# Reworking a helical minibinder against arsenate reductase

The starting design is a 72-residue helical minibinder that lays its first and third helices across a loop-rich surface of arsenate reductase.

Target sequence: MPKPRVLFLCTGNSARSIMAEALLRYYASDHFEVHSAGLEPKGINPYTIRVMNEVGLDVSGGRSTDVMDYLGKVHMGYVITVCSNAEERCPIFPFGTQRLHWPFEDPATFEGGDADKLAKFREVRDLIDQRIQAWLREQGIQPAATTQAVQV

Starting binder: YEEEESELELLRRLYNFFQGLAREPGINEEEFEEEMRRKAYELLEEFGIFDEELAEQYLEMYLFFFRRERRR

Structure prediction before any mutation:
């Protein structure tokens, strides 16, 4: 009984989609096979790694993946775009794929010192976390655990 | 019939056509767009899909990737 695949898509696959992938996988890997990709992959942002470590999720071993690597190879049950550019340019996965659009601010465009950038990435992470948990409740899936980490 | 296999086959054939067309020596964007549009409509019709909007969406997607590869 195969689990439906979920693909989180953004432009760079460096922050928002990486966060979303890690969070959904943590909460619901027994219900979904979770993936992320980018239209123009840029590598994982170090601030993404830092804020995900704060909630106990190590994404440093992952990589940014080109969305072209998925075309014609695996069926996606869901494609979820997390930025407007990805929504405008989303690869079409026909026939039974649900397409969802969950826009979030790009934390990488925020200007400031290290602490300010970290706070912005943390803010976006928490918004993504809230959206995923809400979506799982809409699906009738109870999230496996709460990831409220001790802040540093 | 096997809907998931049909979806993958449609996508696979579009992707393979894209790869071959994009590799043609001297292909320009206008030539690529014309041939890729023709193929998108052809394949969708072959799969029983009569949806011009979907065909144009596939075209725009492959135009984006064609342009992206030329920037590299």
């Amino acid at each position: 009984m195969p689990k439906p695949r979920v693909l989180f898509l953004c432009t760079g696959n460096s922050a928002r989609s990486i966060m979303a992938e890690a969070l959904l996988r943590y909460y619901a890997s027994d219900h979904f096979e979770v993936h992320s990709a980018g239209l123009e992959p840029k590598g994982i942002n170090p601030y993404t790694i830092r804020v995900m470590n704060e909630v106990g999720l190590d994404v440093s071993g992952g990589r940014s993946t080109d969305v072209m690597d998925y075309l014609g190879k695996v069926h996606m049950g869901y494609v979820i775009t997390v930025c407007s550019n990805a929504e405008e340019r989303c690869p079409i996965f026909p026939f039974g794929t649900q397409r969802l659009h969950w826009p979030f601010e790009d934390p990488a465009t925020f200007e400031g010192g290290d602490a300010d950038k970290l706070a912005k990435f943390r803010e976006v992470r928490d918004l993504i976390d809230q959206r995923i948990q809400a979506w799982l409740r809409e699906q009738g899936i109870q999230p496996a655990a709460t990831t409220q980490a001790v802040q540093v | 019939y096997e809907e998931e296999e049909s979806e993958l086959e449609l996508l696979r054939r579009l992707y393979n056509f894209f790869q071959g067309l994009a590799r043609e020596p001297g292909i320009n964007e206008e030539e690529f767009e014309e041939e890729m549009r023709r193929k998108a409509y052809e394949l969708l019709e072959e799969f029983g899909i009569f949806d011009e909007e979907l065909a144009e969406q596939y075209l725009e997607m492959y135009l984006f990737f064609f342009r992206r590869e030329r920037r590299r």

Helix 1 runs along the target's Met68, the loop from Gly72 to His75, and the stretch from Phe93 to Phe95. Helix 3 covers the target's Pro91 and Ile92, then continues to a patch around Leu39, Glu40 and Asp66. Every structure and outcome here comes from computation, not from a binding measurement. Each round starts from the best design so far, called the parent sequence.

## Round 1: Glu7Val and Phe65Leu

In helix 1, the binder's Glu7 hydrogen-bonds to target His75 and rests against Pro94 and Phe95. In helix 3, Phe65 covers target Val67 and Met68. Computationally, the binder carrying both changes binds less favorably than the parent sequence, which stays.

No reliable binding arrangement emerges. Losing either the hydrogen bond or the aromatic packing could be responsible.

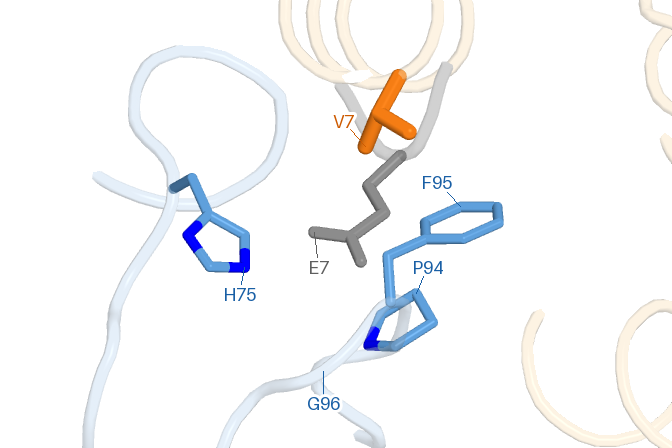
Glu7Val, with the old side chain in gray, the new one in orange, and target His75, Pro94 and Phe95 in blue. Dashes in these pictures mark polar contacts in a single prediction; some don't hold up in repeat predictions, and the text doesn't count them.

## Round 2: Tyr15Val and Met61Leu

Tyr15 in helix 1 touches target Met68, while Met61 in helix 3 touches target Pro91. Predicted binding by this variant far surpasses that of the parent sequence, and both changes carry forward.

Val15 reaches target Leu71 as well as Met68, and Leu61 keeps the Pro91 contact. Compact aliphatic side chains may let the helices settle better on this hydrophobic surface, though neither change can be credited alone.

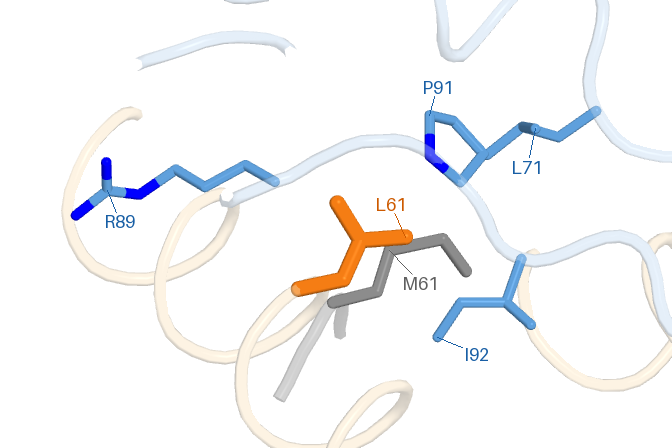
Met61Leu beside target Leu71, Arg89, Pro91 and Ile92.

## Round 3: Phe64Ile

Phe64 in helix 3 lies against target Leu39, Glu40 and Arg89. Per the model, Phe64Ile probably lowers affinity sharply, so it is dropped.

The variant cannot be placed on the target with confidence. Isoleucine is still hydrophobic, which suggests that shape matters: a flat ring can span the nonpolar parts of these target residues in a way a shorter, branched chain may not.

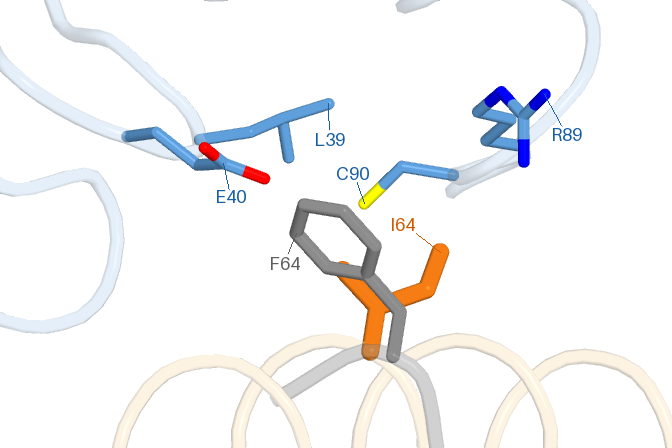
Phe64Ile near target Leu39, Glu40 and Arg89.

## Round 4: Leu11Gln and Leu54Val

Leu11 in helix 1 contacts target Phe93, and Leu54 in helix 3 contacts target Ile92. With both changes introduced, predicted affinity rises, and the variant becomes the parent sequence.

Gln11 only grazes target Leu71, Gly72 and Phe93, while Val54 stays on Ile92. Binder Gln57 gains a hydrogen bond to the Ile92 backbone, although binder Tyr58 loses touch with that residue. The binder's Glu7 and Phe47 gain packing against target His75 and Phe95, respectively. The benefit may come from this wider resettling.

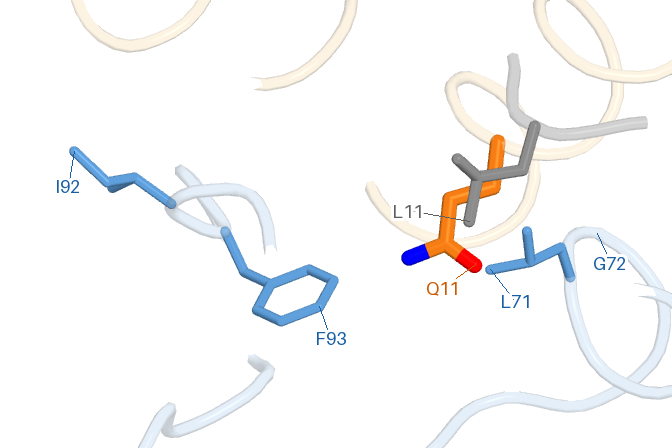
Leu11Gln among target Leu71, Gly72, Ile92 and Phe93.

## Round 5: Arg68Ile

Arg68, near the end of helix 3, forms a salt bridge with target Asp66, hydrogen-bonds to the backbone of Leu39 and leans on Glu40. Computationally, the binder carrying Arg68Ile binds far less favorably than the parent sequence and is set aside.

There is no dependable pose to inspect. Isoleucine's side chain can supply neither the charge nor the hydrogen bond, which likely explains the loss.

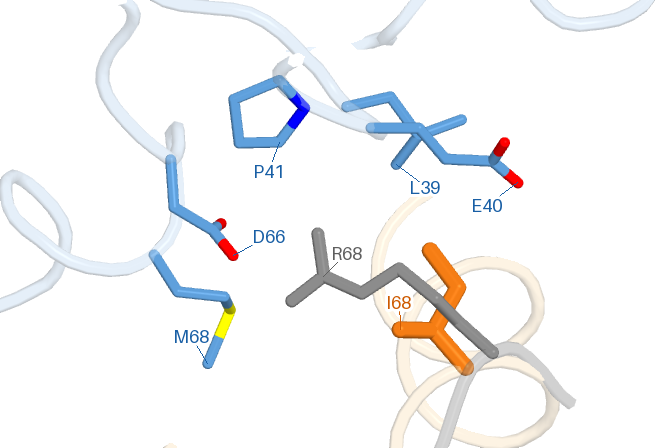
Arg68Ile facing target Leu39, Glu40 and Asp66.

## Round 6: Arg68Trp and Arg71Met

Binder Arg68 engages target Leu39, Glu40 and Asp66, and Arg71, a helical turn later, forms a salt bridge with Glu40. Modelled binding by the double variant trails far behind that of the parent sequence, so both arginines stay.

The model finds no convincing placement. Removing positive charge opposite an acidic patch is a plausible cause, but each change's share is unknown.

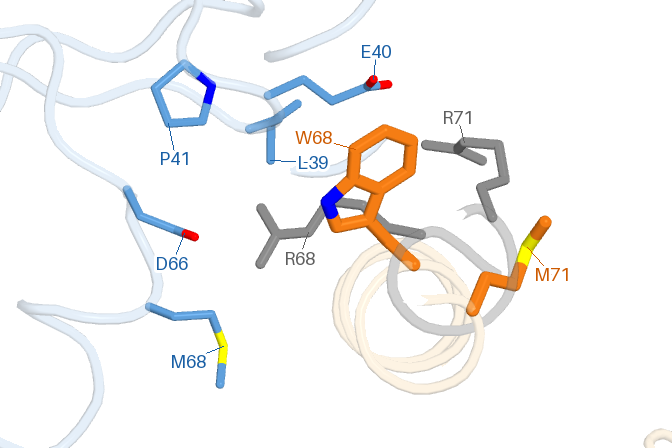
Arg68Trp and Arg71Met, laid onto the earlier design's pose, near target Leu39, Glu40 and Asp66.

## Round 7: Gln11Ala and Gln57Glu

Binder Gln11 lightly brushes target Leu71, Gly72 and Phe93. Gln57 in helix 3 touches target Pro91 and Ile92 and hydrogen-bonds to the latter's backbone. Per the model, the pair probably lowers affinity, and neither is kept.

Ala11 still skims Leu71 and Gly72, while Glu57 touches Ile92 without the hydrogen bond. Binder Val54 leaves Ile92, and Tyr58 shifts to it from Pro91. Binder Glu7 gains hydrogen bonds to target His75 and Thr97, apparently without compensating. Glutamate cannot donate a hydrogen bond as glutamine does, which may matter, though alanine could contribute too.

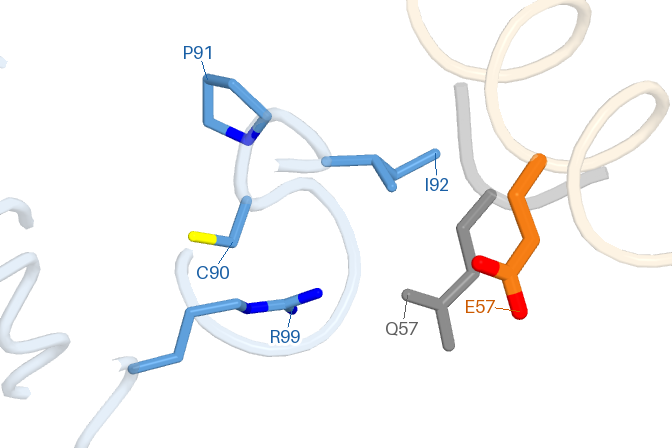
Gln57Glu alongside target Cys90, Pro91, Ile92 and Arg99.

## Round 8: Gln11Tyr and Arg71Lys

Binder Gln11 sits loosely by target Leu71, Gly72 and Phe93, and binder Arg71 pairs with target Glu40. With these changes introduced, computed affinity falls steeply, leaving the parent sequence in place.

No trustworthy pose results. Tyrosine may crowd the target loop, or lysine may keep the charge without matching arginine's reach and geometry.

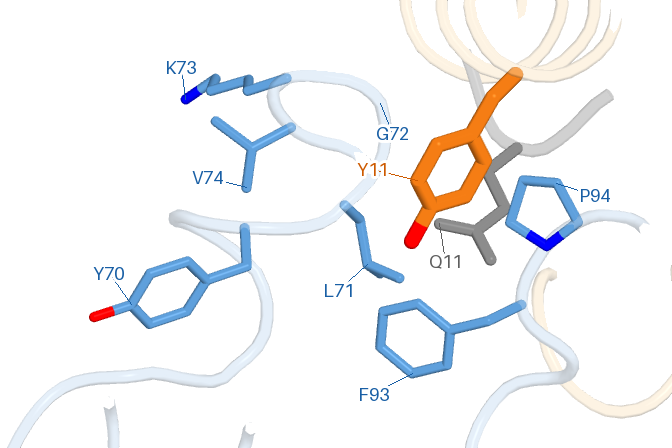
Gln11Tyr by the target's Tyr70 to Val74 stretch, Phe93 and Pro94.

## Round 9: Glu2Gln

Glu2, at the start of helix 1, has no lasting contact with the target. Computationally, the binder carrying Glu2Gln binds comparably to the parent sequence, which is retained.

Gln2 also stays clear, which probably explains the tolerance. Elsewhere, binder Leu10 picks up target Pro94, and binder Gln57 loses its hydrogen bond to target Ile92.

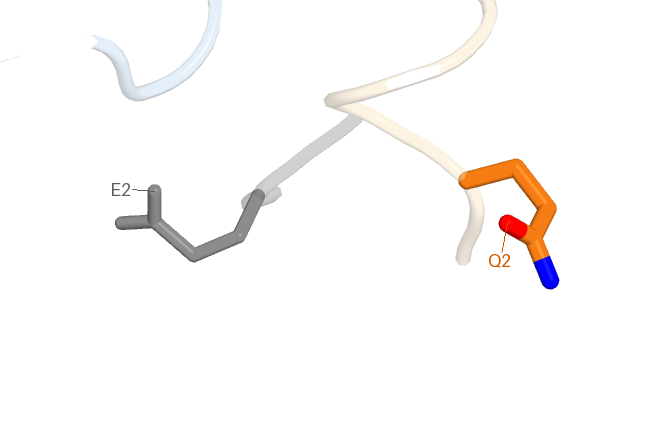
Glu2Gln, with the old binder laid onto the new pose and no target residue near enough to draw.

## Round 10: Arg68Tyr

Binder Arg68 links target Asp66 with the Leu39 backbone while resting on Glu40. Predicted binding by the Arg68Tyr variant falls far short of the parent sequence's, and the change is discarded.

Its position on the target is unresolved. Tyrosine can donate a hydrogen bond but is neutral and rigid, so the site seems to need arginine's charge, its flexible reach, or both.

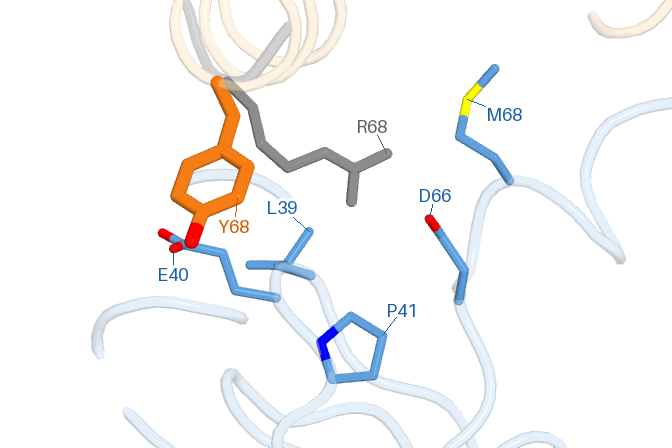
Arg68Tyr, overlaid on the earlier design's pose, beside target Leu39, Glu40 and Asp66.

## Round 11: Glu7Lys

Binder Glu7 now nestles against target His75, Phe93 and Phe95 and hydrogen-bonds to the Phe95 backbone. Per the model, Glu7Lys probably cuts affinity substantially, so glutamate stays.

Lys7 keeps only the packing against Phe95, while the binder's Glu3, Ser6 and Phe47 all lose that residue. Lysine's charged amine cannot accept a hydrogen bond, so the charge reversal plausibly loosens this whole end of the interface.

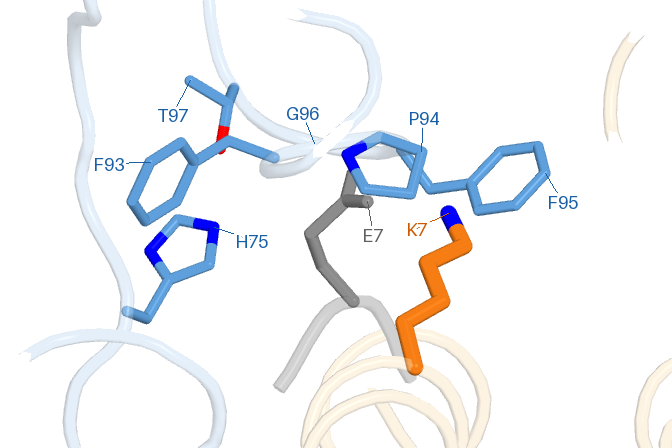
Glu7Lys amid target His75, Phe93, Phe95 and Thr97.

## Round 12: Glu4Pro and Tyr58Phe

Glu4, early in helix 1, touches target His75, and Tyr58 in helix 3 touches target Pro91. With both changes introduced, expected affinity holds steady, and neither carries forward.

Pro4 keeps the His75 contact, Phe58 moves to target Pro94, and binder Gln57 loses its hydrogen bond to target Ile92. The tyrosine hydroxyl looks dispensable, unless the changes offset each other.

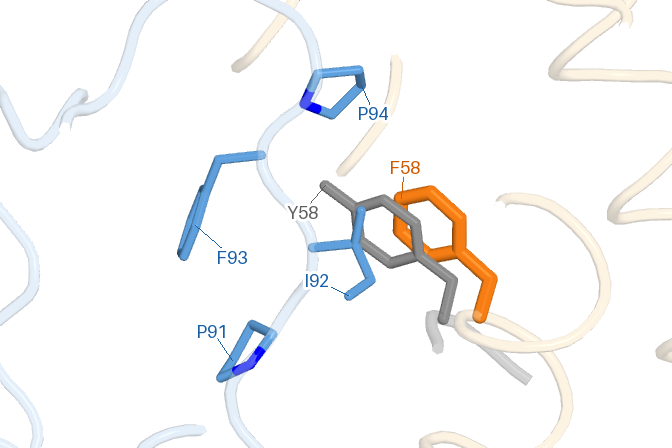
Tyr58Phe next to target Pro91, Ile92, Phe93 and Pro94.

## Round 13: Tyr58Trp

Binder Tyr58 rests on target Pro91. Computationally, the binder carrying Tyr58Trp binds more favorably than the parent sequence and replaces it.

Trp58 keeps Pro91, adds target Leu71 and Phe93, and hydrogen-bonds to the Ile92 backbone. The larger indole probably bridges the two target loops while its NH meets a backbone carbonyl, a combination neither tyrosine nor phenylalanine shows here.

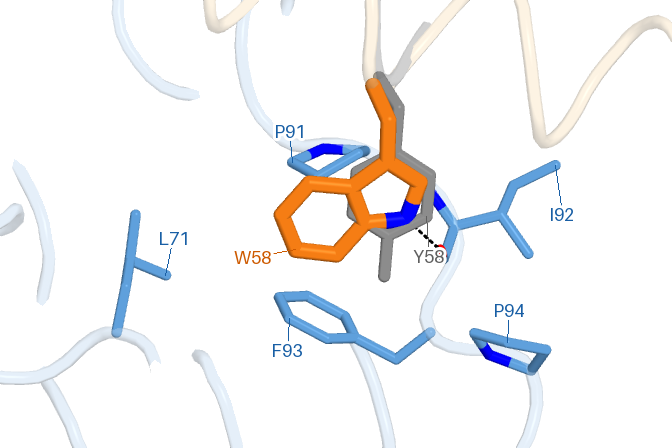
Tyr58Trp with target Leu71, Pro91, Ile92 and Phe93.

## Round 14: Glu7Asp

Binder Glu7 contacts target His75, Phe93 and Phe95, including a hydrogen bond to the Phe95 backbone. Modelled binding by the Glu7Asp variant resembles that of the parent sequence, which stays.

Asp7 hydrogen-bonds to His75 instead and still touches His75 and Phe95. Taken with the valine and lysine variants, this suggests the carboxylate matters more than side-chain length.

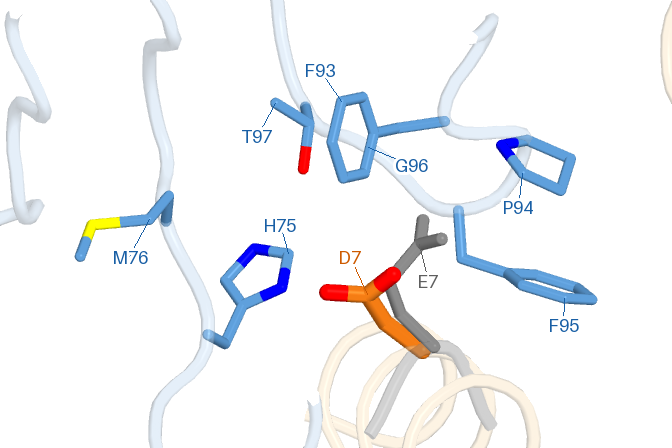
Glu7Asp near target His75, Phe93, Phe95 and Thr97.

## Round 15: Glu3Asp and Arg68Gly

Glu3 in helix 1 touches target Phe95, and binder Arg68 holds target Leu39, Glu40 and Asp66. Per the model, this pair probably weakens affinity greatly, and it is dropped.

Asp3 keeps its contact, whereas Gly68 makes none that persists. Binder Phe18 loses target Met68 as Tyr62 gains it. Binder Trp58 and Phe65 leave target Leu71, with Phe65 gaining Leu39. Glycine is the likelier cause, since it removes the side chain and tends to destabilize helices, but it is not tested alone.

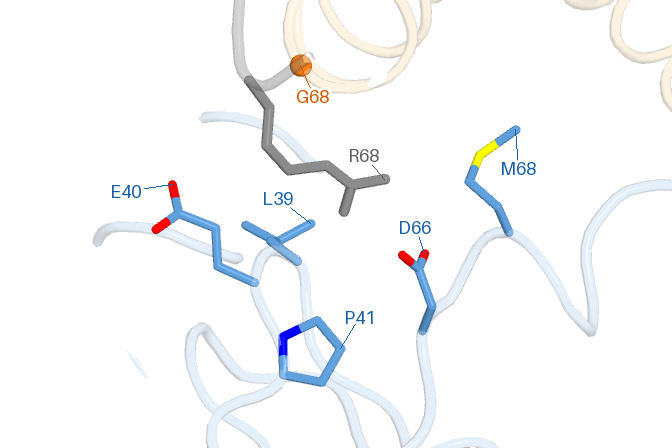
Arg68Gly opposite target Leu39, Glu40 and Asp66.

## Round 16: Glu3Tyr

Binder Glu3 lies against target Phe95. With Glu3Tyr introduced, predicted affinity is essentially unchanged, so the parent sequence stands.

Tyr3 touches the same residue and nothing new. This peripheral contact seems to need no particular chemistry.

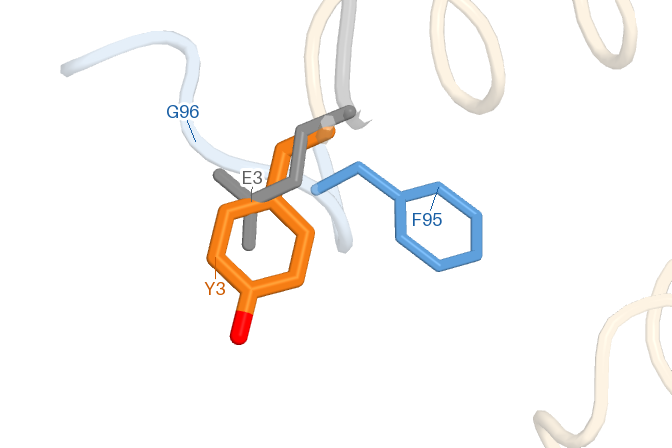
Glu3Tyr beside target Phe95 and Gly96.

## Round 17: Phe18Pro

Phe18, well into helix 1, covers target Met68. Computationally, the binder carrying Phe18Pro binds much less favorably than the parent sequence and is not kept.

Pro18 has no stable target contact. Binder Trp58 and Phe65 lose target Leu71, and Gln57 switches its backbone partner from target Ile92 to Glu88. Binder Leu10 and Val15 gain target Phe95 and Met68, respectively. Proline probably distorts the helix as well as removing the ring, and those effects cannot be separated.

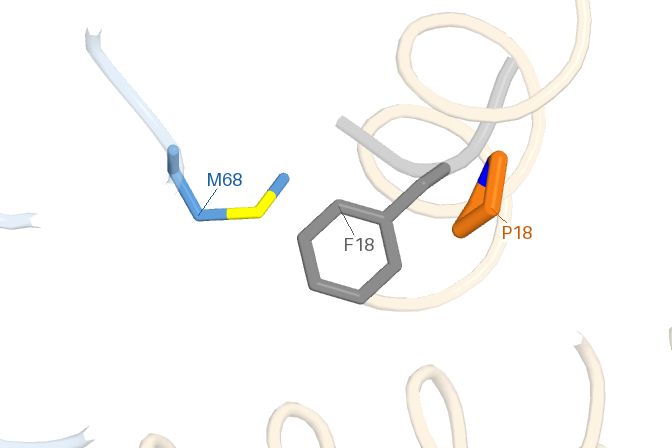
Phe18Pro next to target Met68.

## Round 18: Glu4Pro and Phe64His

Binder Glu4 touches target His75, and binder Phe64 spans target Leu39, Glu40 and Arg89. Predicted binding by this variant lags far behind that of the parent sequence, which remains.

Pro4 stays on His75, and binder Arg12 gains target Gly72. His64 touches Glu40 and Arg89 and hydrogen-bonds to Arg89 and the Leu39 backbone. These contacts alone do not explain the drop. Burying a more polar ring may cost more than its hydrogen bonds return.

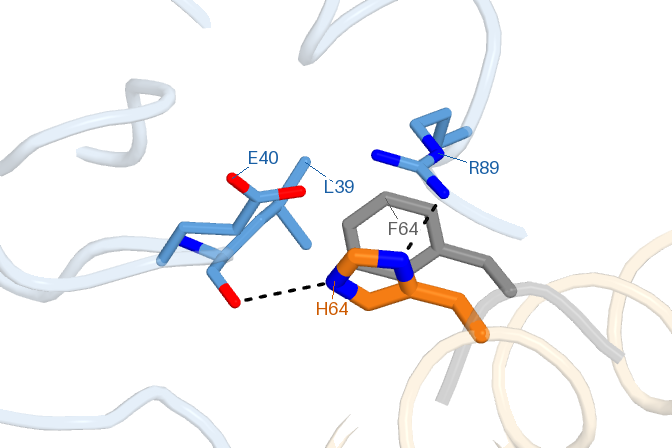
Phe64His among target Leu39, Glu40 and Arg89.

## Round 19: Glu4Pro

Binder Glu4, which rests against target His75, now changes alone. Per the model, Glu4Pro probably does not alter affinity, and it is not adopted.

Pro4 preserves the contact, and proline is often tolerated in a helix's first turn. This points to Phe64His as the source of the previous round's loss.

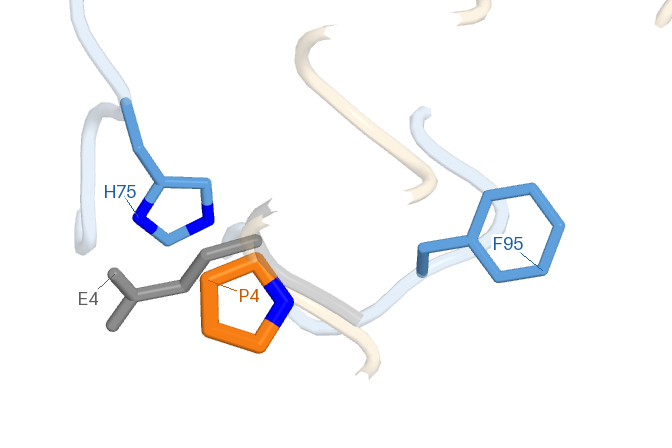
Glu4Pro near target His75 and Phe95.

## The resulting design

The best design is the one from round 13, carrying Leu11Gln, Tyr15Val, Leu54Val, Tyr58Trp and Met61Leu. It is predicted to bind far better than the start, with a confidently modelled interface.

Final binder: YEEEESELELQRRLVNFFQGLAREPGINEEEFEEEMRRKAYELLEEFGIFDEEVAEQWLELYLFFFRRERRR

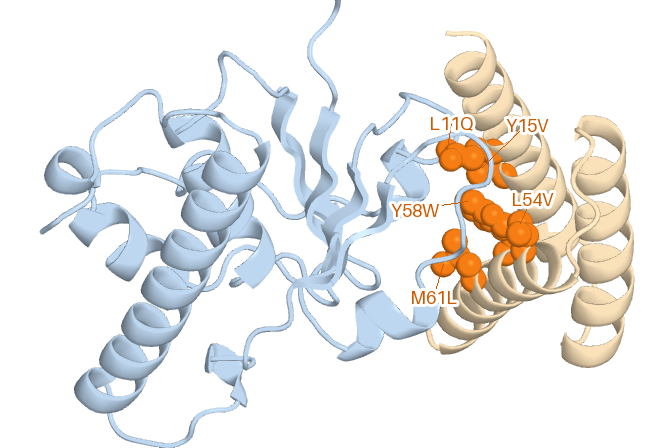
The final complex, with the target in pale blue, the binder in pale orange, and side chains that differ from the start as orange spheres.

## What this target wants from a binder

Around target Leu39, Glu40 and Asp66, the predictions favor arginine at binder position 68 and a nonpolar aromatic ring at 64. Every variant replacing either fares far worse. Binder Arg71 adds a salt bridge and Phe65 adds hydrophobic packing, though neither is changed alone.

Across target Leu71 and Pro91 to Phe93, they favor tryptophan at 58, which combines broad packing with a backbone hydrogen bond. Binder Gln57 also bonds to the target backbone, as does Gln11 in the final model, at Gly72. Compact Val15, Val54 and Leu61 suit this region, although the evidence for them and both glutamines comes from paired changes. Binder Phe18 covers target Met68 nearby.

By target His75 and Phe95, the predictions favor an acidic side chain at binder position 7, while positions 2 to 4 tolerate variation. They argue against lysine at 7, proline at 18, isoleucine or histidine at 64, and giving up the arginine at 68.